User: The target is protein-disulfide reductase from Planoprotostelium fungivorum, possibly a single domain of it: MSETIKVPTLIEISTDDLQGKIIAVYFSAHWCGPCRQFTPLLIATYQKLKEEGKPFEVVFISNDKDQAGFKSYFSKMPWKAVDFADEERRDAIGDKLHLKGLPTLIVLNSEGKVLSKNGQPDVTKLKEKAFDVWSTTEPKEKGDCIVS
The starting minibinder is: NLIRAVLRDPRRLRRIYRRARRFLRRQKGEKSAAEIRAILKEFADIENIDDLTDEQLVVRYFEWNYGEDGFEYYDNNPGIDDDEFFDFIFRRR

Structure prediction before any mutation:
Amino acid sequence: MSETIKVPTLIEISTDDLQGKIIAVYFSAHWCGPCRQFTPLLIATYQKLKEEGKPFEVVFISNDKDQAGFKSYFSKMPWKAVDFADEERRDAIGDKLHLKGLPTLIVLNSEGKVLSKNGQPDVTKLKEKAFDVWSTTEPKEKGDCIVS
Amino acid sequence: NLIRAVLRDPRRLRRIYRRARRFLRRQKGEKSAAEIRAILKEFADIENIDDLTDEQLVVRYFEWNYGEDGFEYYDNNPGIDDDEFFDFIFRRR
């Protein structure tokens, strides 16, 4: 395994990369046992949706303690991540979404409106079929926009 | 190797077990030792898990949920409330 692809900060994750996609924001950490349990399922789901041509993206927001933990964990993920060095942005997104535990998967439409705050149970129950549910969900009220 | 030192010291184990059990009950709901053993057997790489007592299992389960650093911080701060602990875990300072 040669290298990990690092995405820019979430602000610098180009709108081009996220345009027209359902975006799942994934709060996770390598030290977290339940996260290590869930991540393989999310990977399988992501890969299946990609094979089906579905417009879906995952953005990992790490709660790892240091760069080494982040790098090791992210190296197994096929999606994007907020720059680990940008602690301020990582904390701000978690605060805005009232992060209370790990793993947490928040699903947004392409405009940044919340489609589900329960993405982890959604994926656990429905796997790739969760996308069909998310894509037909009416966004809730004033969604918290975390992409910008 | 803090977790191994704690598991070998009956007095230290008993004290943290009582705290961890109550904490986990609040955060994760009631689980039997058998349920915890099954979870750890499937998802954690713990040697000799079948040899662990129920108290040792619960403490291992705490560390599996919150990491080595989380366990150490919790052990070192016996008066910590849940909000203070989660501030450490999520690094929101």
């Amino acid at each position: 395994m040669s290298e990990t692809i690092k995405v820019p900060t979430l602000i610098e994750i180009s709108t081009d990369d996220l345009q027209g996609k359902i975006i799942a924001v994934y709060f996770s950490a390598h030290w977290c046992g339940p996260c290590r349990q869930f991540t393989p399922l999310l990977i399988a789901t992501y890969q299946k949706l990609k094979e089906e041509g579905k417009p879906f993206e995952v953005v990992f927001i790490s709660n790892d303690k240091d760069q080494a933990g982040f790098k090791s964990y992210f190296s197994k993920m096929p999606w994007k991540a907020v720059d680990f060095a940008d602690e301020e942005r990582r904390d701000a997104i978690g605060d805005k979404l009232h992060l209370k535990g790990l793993p947490t998967l928040i699903v947004l439409n392409s405009e940044g409106k919340v489609l589900s705050k329960n993405g982890q149970p959604d994926v656990t129950k429905l796997k790739e079929k969760a996308f069909d549910v998310w894509s037909t969900t009416e966004p809730k009220e004033k969604g918290d926009c975390i992409v910008s | 190797n803090l977790i191994r030192a704690v598991l070998r010291d009956p007095r230290r184990l008993r004290r943290i077990y009582r705290r961890a059990r109550r904490f986990l009950r609040r955060q994760k709901g009631e689980k039997s030792a058998a349920e915890i053993r099954a979870i750890l057997k499937e998802f954690a790489d713990i040697e000799n898990i079948d040899d662990l007592t129920d108290e040792q299992l619960v403490v291992r389960y705490f560390e599996w949920n919150y990491g080595e650093d989380g366990f150490e911080y919790y052990d070192n701060n016996p008066g910590i409330d849940d909000d203070e602990f989660f501030d450490f875990i999520f690094r929101r300072r």

Model: Every structure here, and every gain, loss or tie, is a computational estimate rather than a measurement.

User: What does Y66->F do in the binder's helix 4?

Model: Predicted affinity stays about level. Either ring only grazes target W31, so the hydroxyl seems dispensable. Binder F90 loses its backbone hydrogen bond to target N63 at no evident cost. The starting design remains the incumbent.

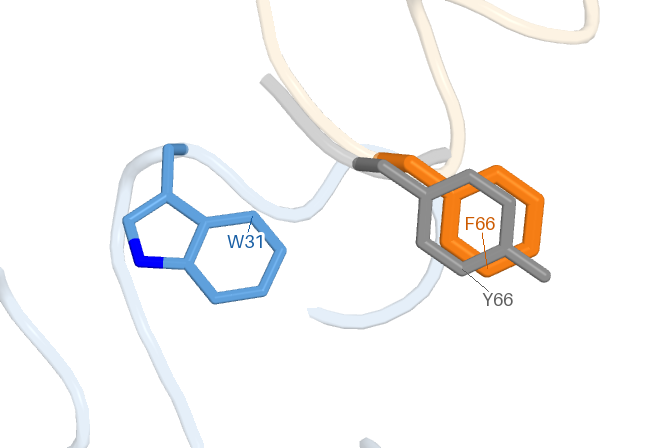
Y66->F beside target W31, with the old side chain gray, the new one orange and target residues blue. These views use one predicted model apiece and draw its polar contacts as dashes; the description keeps to bonds found in a majority of the models.

User: And R91->P, in helix 6?

Model: Predicted affinity falls, and the edit is dropped. Both residues merely brush target D91. The bond from binder F90 to target N63 goes again, but that loss was harmless before, so a likelier cause is proline straining the helix.

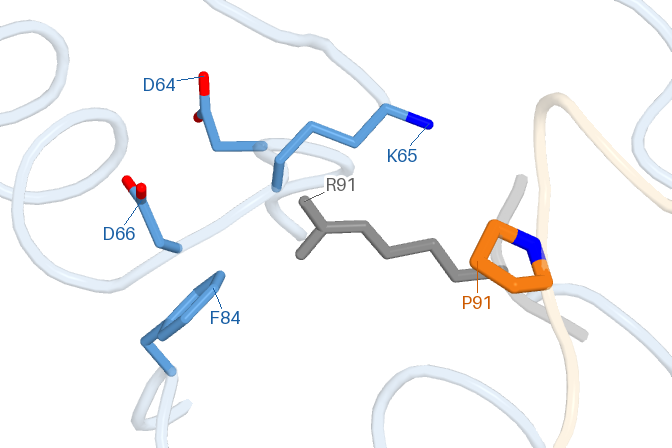
R91->P with target D64, K65, D66 and F84.

User: What about I16->F, K41->R and F90->R together?

Model: This is a better predicted binder and becomes the incumbent. Binder positions 16 and 41, in helices 2 and 3, have no lasting target contact before or after. In helix 6, F90 lay along the target loop from L99 to L102 and bonded to N63. The arginine instead forms a salt bridge with target D95, hydrogen-bonds to the backbone of D91 and rests against G94 and L99. Binder F86 also gains contact with target G101. A positive charge plausibly suits this acidic patch, though no edit is tested alone.

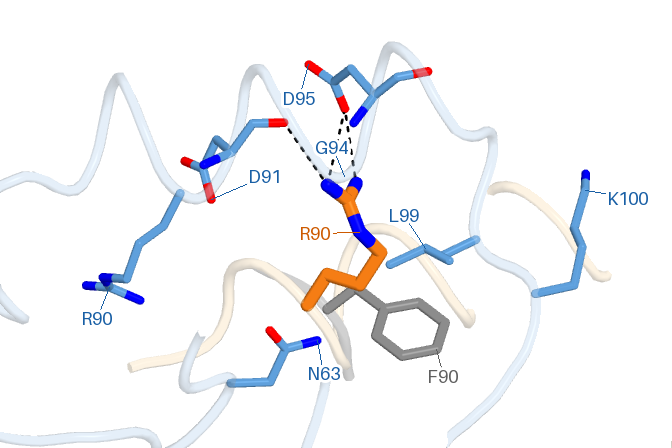
F90->R with target N63, R90, D91, G94, D95, L99 and K100.

User: How do W64->V, D69->W and R91->Q fare?

Model: Predicted affinity drops sharply, and the variant cannot be placed reliably on the target. In the incumbent, which stays, W64 in helix 4 covers target G33 and P34, with a backbone-to-backbone hydrogen bond to G33. Binder D69 in helix 5 pairs with target K65, and binder R91 now bridges to target D91 and D95. Removing a broad ring and those charges could each hurt.

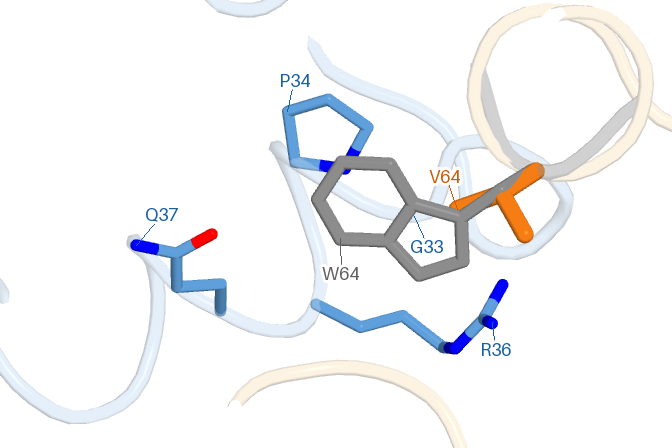
W64->V, overlaid on the earlier design's pose, with target G33, P34, R36 and Q37.

User: Suppose the edits are F43->L, D69->Y and R90->K.

Model: That design is far inferior by the score and is set aside. Leucine in helix 3 meets target Q37 as phenylalanine did. Tyrosine still touches target K65 but cannot form the salt bridge. Lysine keeps the contacts with target D95 and L99, loses those with D91 and G94, and bonds through its backbone to N63. The missing charge at binder position 69 is one suspect.

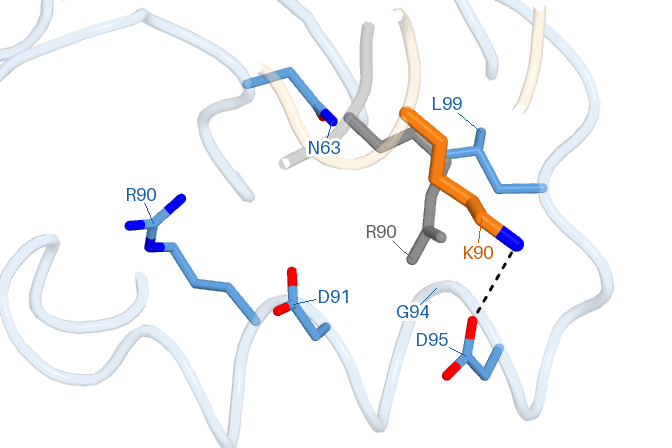
R90->K with target N63, R90, D91, G94, D95 and L99.

User: What happens with W64->F, F86->N and R93->E?

Model: Predicted affinity is much lower, with no trustworthy placement, so the incumbent stands. Besides shrinking the ring at 64, the edits remove the helix 6 ring that lay against target K100 and G101. They also reverse the charge of binder R93, in the terminal loop, which touched target K65 and paired with D91. That acidic partner would presumably repel glutamate.

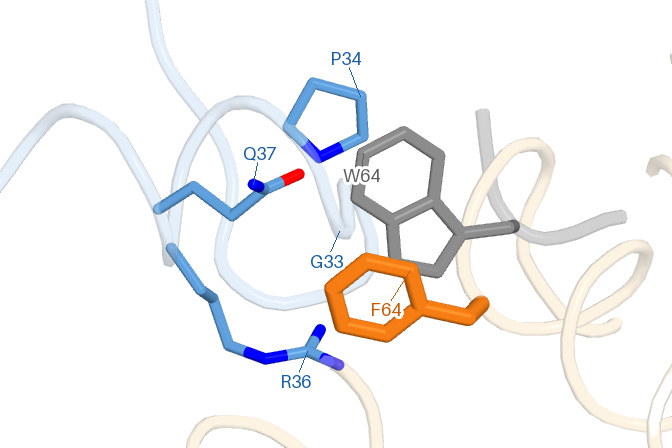
W64->F with target G33, P34, R36 and Q37.

User: And W64->F with F86->I?

Model: This is a much poorer predicted binder and is not kept. Binder F64 retains the backbone bond to target G33, covers G33 and P34, and even reaches Q37. Binder I86 touches target K100 but loses G101. Glycine leaves backbone exposed, which may favor broad, flat rings at both sites, but either edit could be responsible.

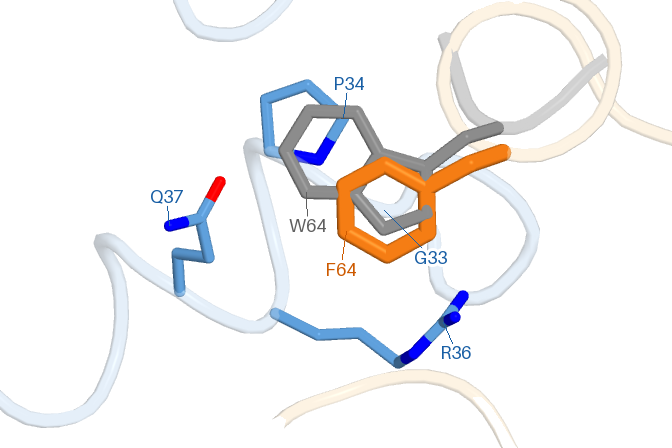
W64->F with target G33, P34, R36 and Q37.

User: What does Y66->M do?

Model: Predicted affinity is essentially unchanged, as is the incumbent. Methionine skims target W31 just as tyrosine does, suggesting that this peripheral position needs no ring.

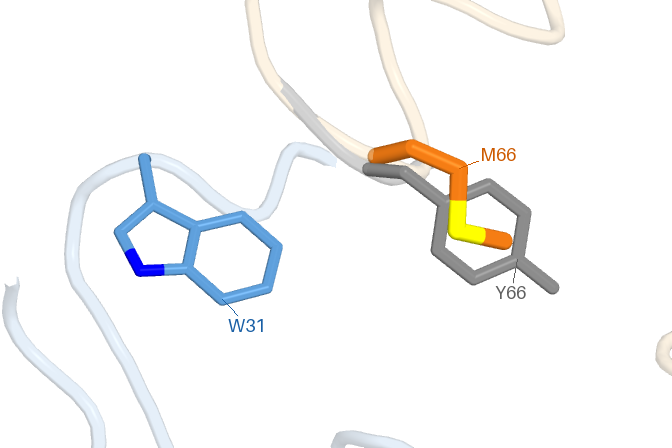
Y66->M beside target W31.

User: How about F43->H, N65->Y and R93->H?

Model: The result is inferior by the score and is discarded. Binder H43 adds a hydrogen bond to target Q37, and tyrosine at 65, in helix 4, touches target P34 as asparagine did. Binder H93, shorter and mostly neutral, gives up arginine's contact with target K65 and its salt bridge to D91. That loss may outweigh the new bond.

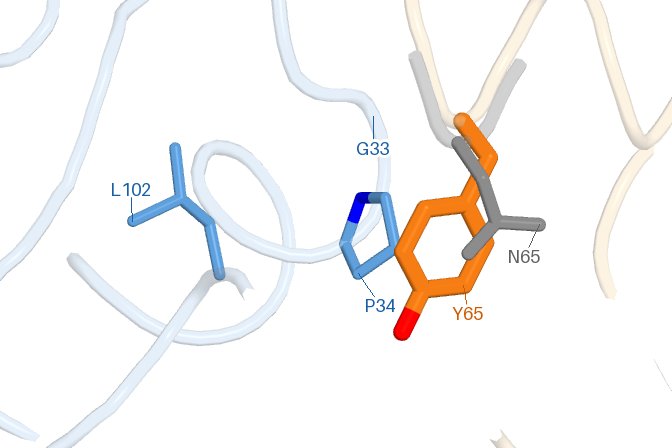
N65->Y with target G33, P34 and L102.

User: What comes of F43->M, F86->L and R93->K?

Model: Predicted affinity falls, so the incumbent holds. Methionine maintains contact with target Q37, and lysine leaves target K65 but forms salt bridges with E87 and D91. Leucine, however, loses target G101 and hardly reaches K100. This again hints that binder position 86 needs its ring.

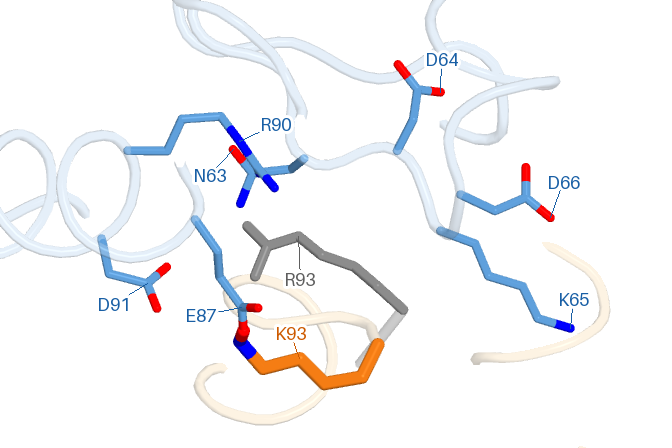
R93->K with target N63, D64, K65, D66, E87, R90 and D91.

User: And Y66->Q with R91->M?

Model: The pair makes a poorer predicted binder and is dropped. Glutamine keeps the faint contact with target W31, while methionine forfeits the salt bridges to target D91 and D95 and only brushes D91. Since binder position 66 has tolerated other edits, the lost charge is the likelier cause.

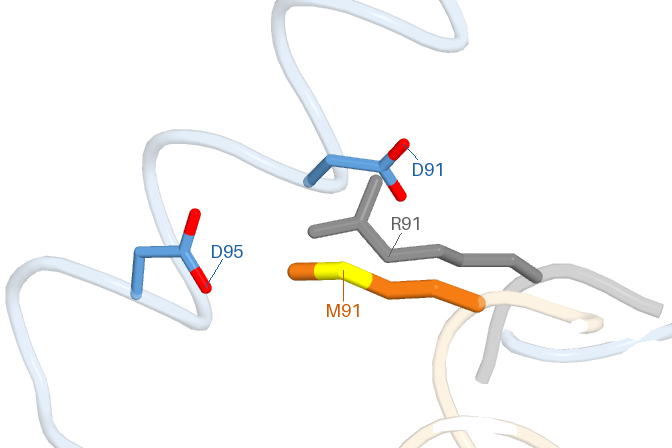
R91->M with target D91 and D95.

User: What about K28->R, in helix 2?

Model: Predicted affinity rises, making this the incumbent. Lysine only grazed target L102, whereas arginine hydrogen-bonds to its backbone and lies against target P34. The charge is unchanged, so this lone edit probably gains from the reach and hydrogen-bonding ability of arginine's flat guanidinium group.

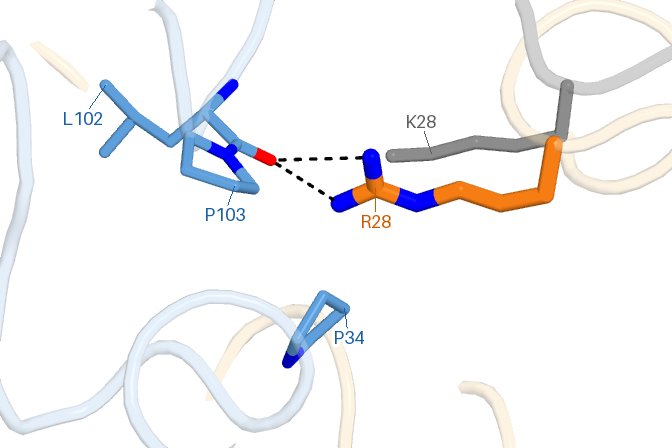
K28->R with target P34, L102 and P103.

User: Does F43->Y change anything?

Model: The two designs are about equal by the score, and the incumbent stays. Both rings sit against target Q37, and the hydroxyl finds no new target partner.

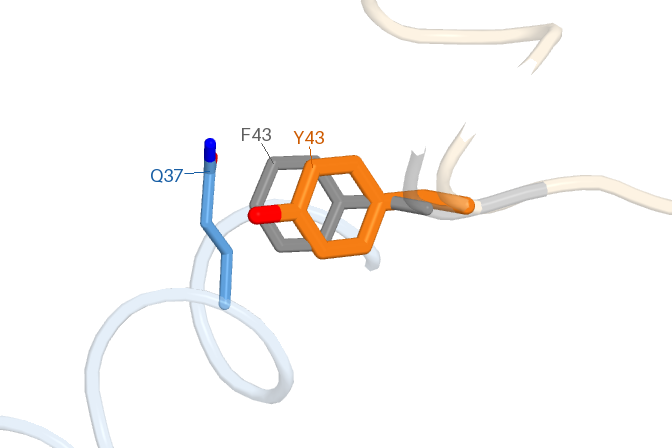
F43->Y beside target Q37.

User: How do F43->L and D83->E fare?

Model: Predicted affinity is lower, and neither edit is kept. Leucine still meets target Q37. Binder D83 in helix 6 formed a salt bridge with target K100, but glutamate holds no stable contact. Its extra length may misplace the charge, though leucine could also contribute.

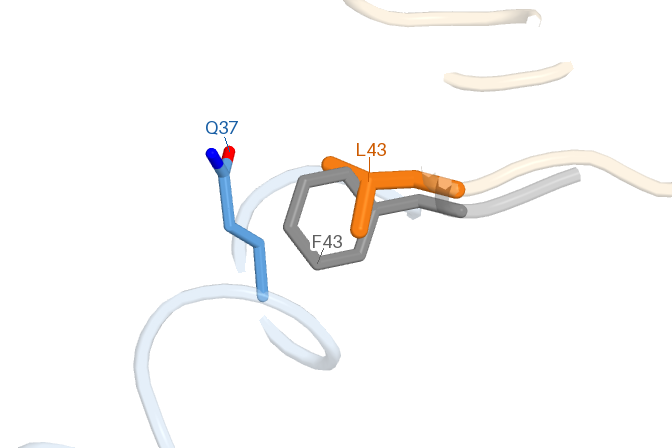
F43->L beside target Q37.

User: And F43->A with R90->I?

Model: This design is superior by the score and becomes the incumbent. Alanine still touches target Q37, and binder W64 now reaches that residue too, perhaps using the vacated space. Isoleucine gives up arginine's contacts with target D91, G94 and D95, but sits against L99 and bonds through its backbone to N63. Hydrophobic contact with L99 may compensate, while binder R91 still pairs with the target aspartates. Lysine also had the N63 bond in a losing round, and neither edit can be credited alone.

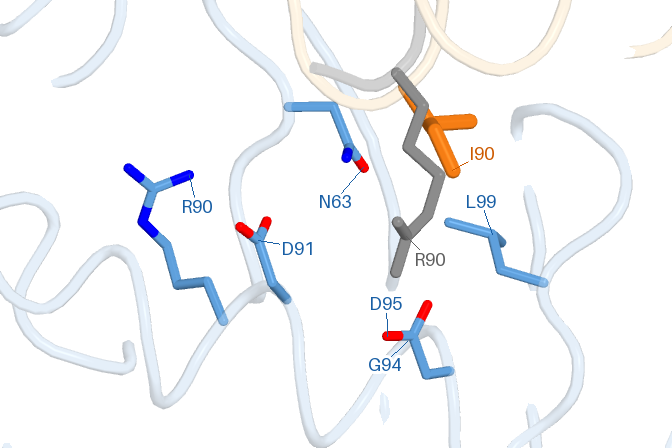
R90->I with target N63, R90, D91, G94, D95 and L99.

User: Which design is best overall?

Model: That one, a far better predicted binder than the start, with a confidently modelled interface. It carries I16->F, K28->R, K41->R, F43->A and F90->I: NLIRAVLRDPRRLRRFYRRARRFLRRQRGEKSAAEIRAILREAADIENIDDLTDEQLVVRYFEWNYGEDGFEYYDNNPGIDDDEFFDFIIRRR

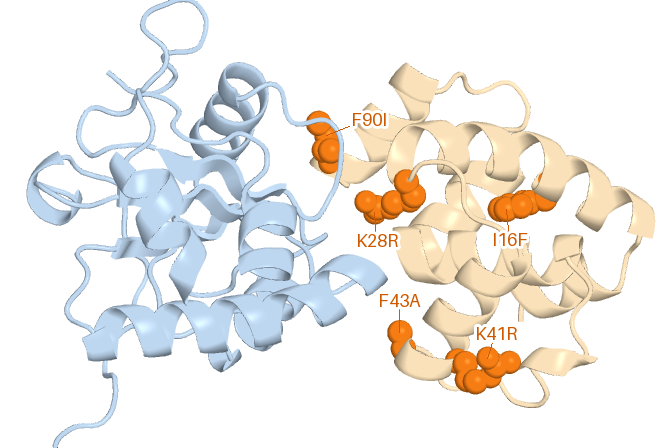
The whole final complex, with the target pale blue, the binder pale orange and side chains that differ from the start as orange spheres.

User: What does this target want from a binder?

Model: The predictions favor broad aromatics against exposed backbone: binder W64 over target G33 and P34, and binder F86 along target L99 to G101. They favor arginine at binder 28, reaching target P34 and the L102 backbone, the only gain traced to a single edit.

They also favor matched charges: binder R91 and R93 facing target E87, D91 and D95, binder D69 facing target K65, and possibly aspartate at binder 83. Binder I89 and R92 meet target W31 and binder Q27 bonds to the target K100 backbone, but these go untested. Binder 66 appears tolerant, and alanine at 43 with isoleucine at 90 does well as a pair.

The predictions argue against proline at binder 91, smaller side chains at 64 or 86, and removing the paired charges, although most of that evidence comes from combined edits.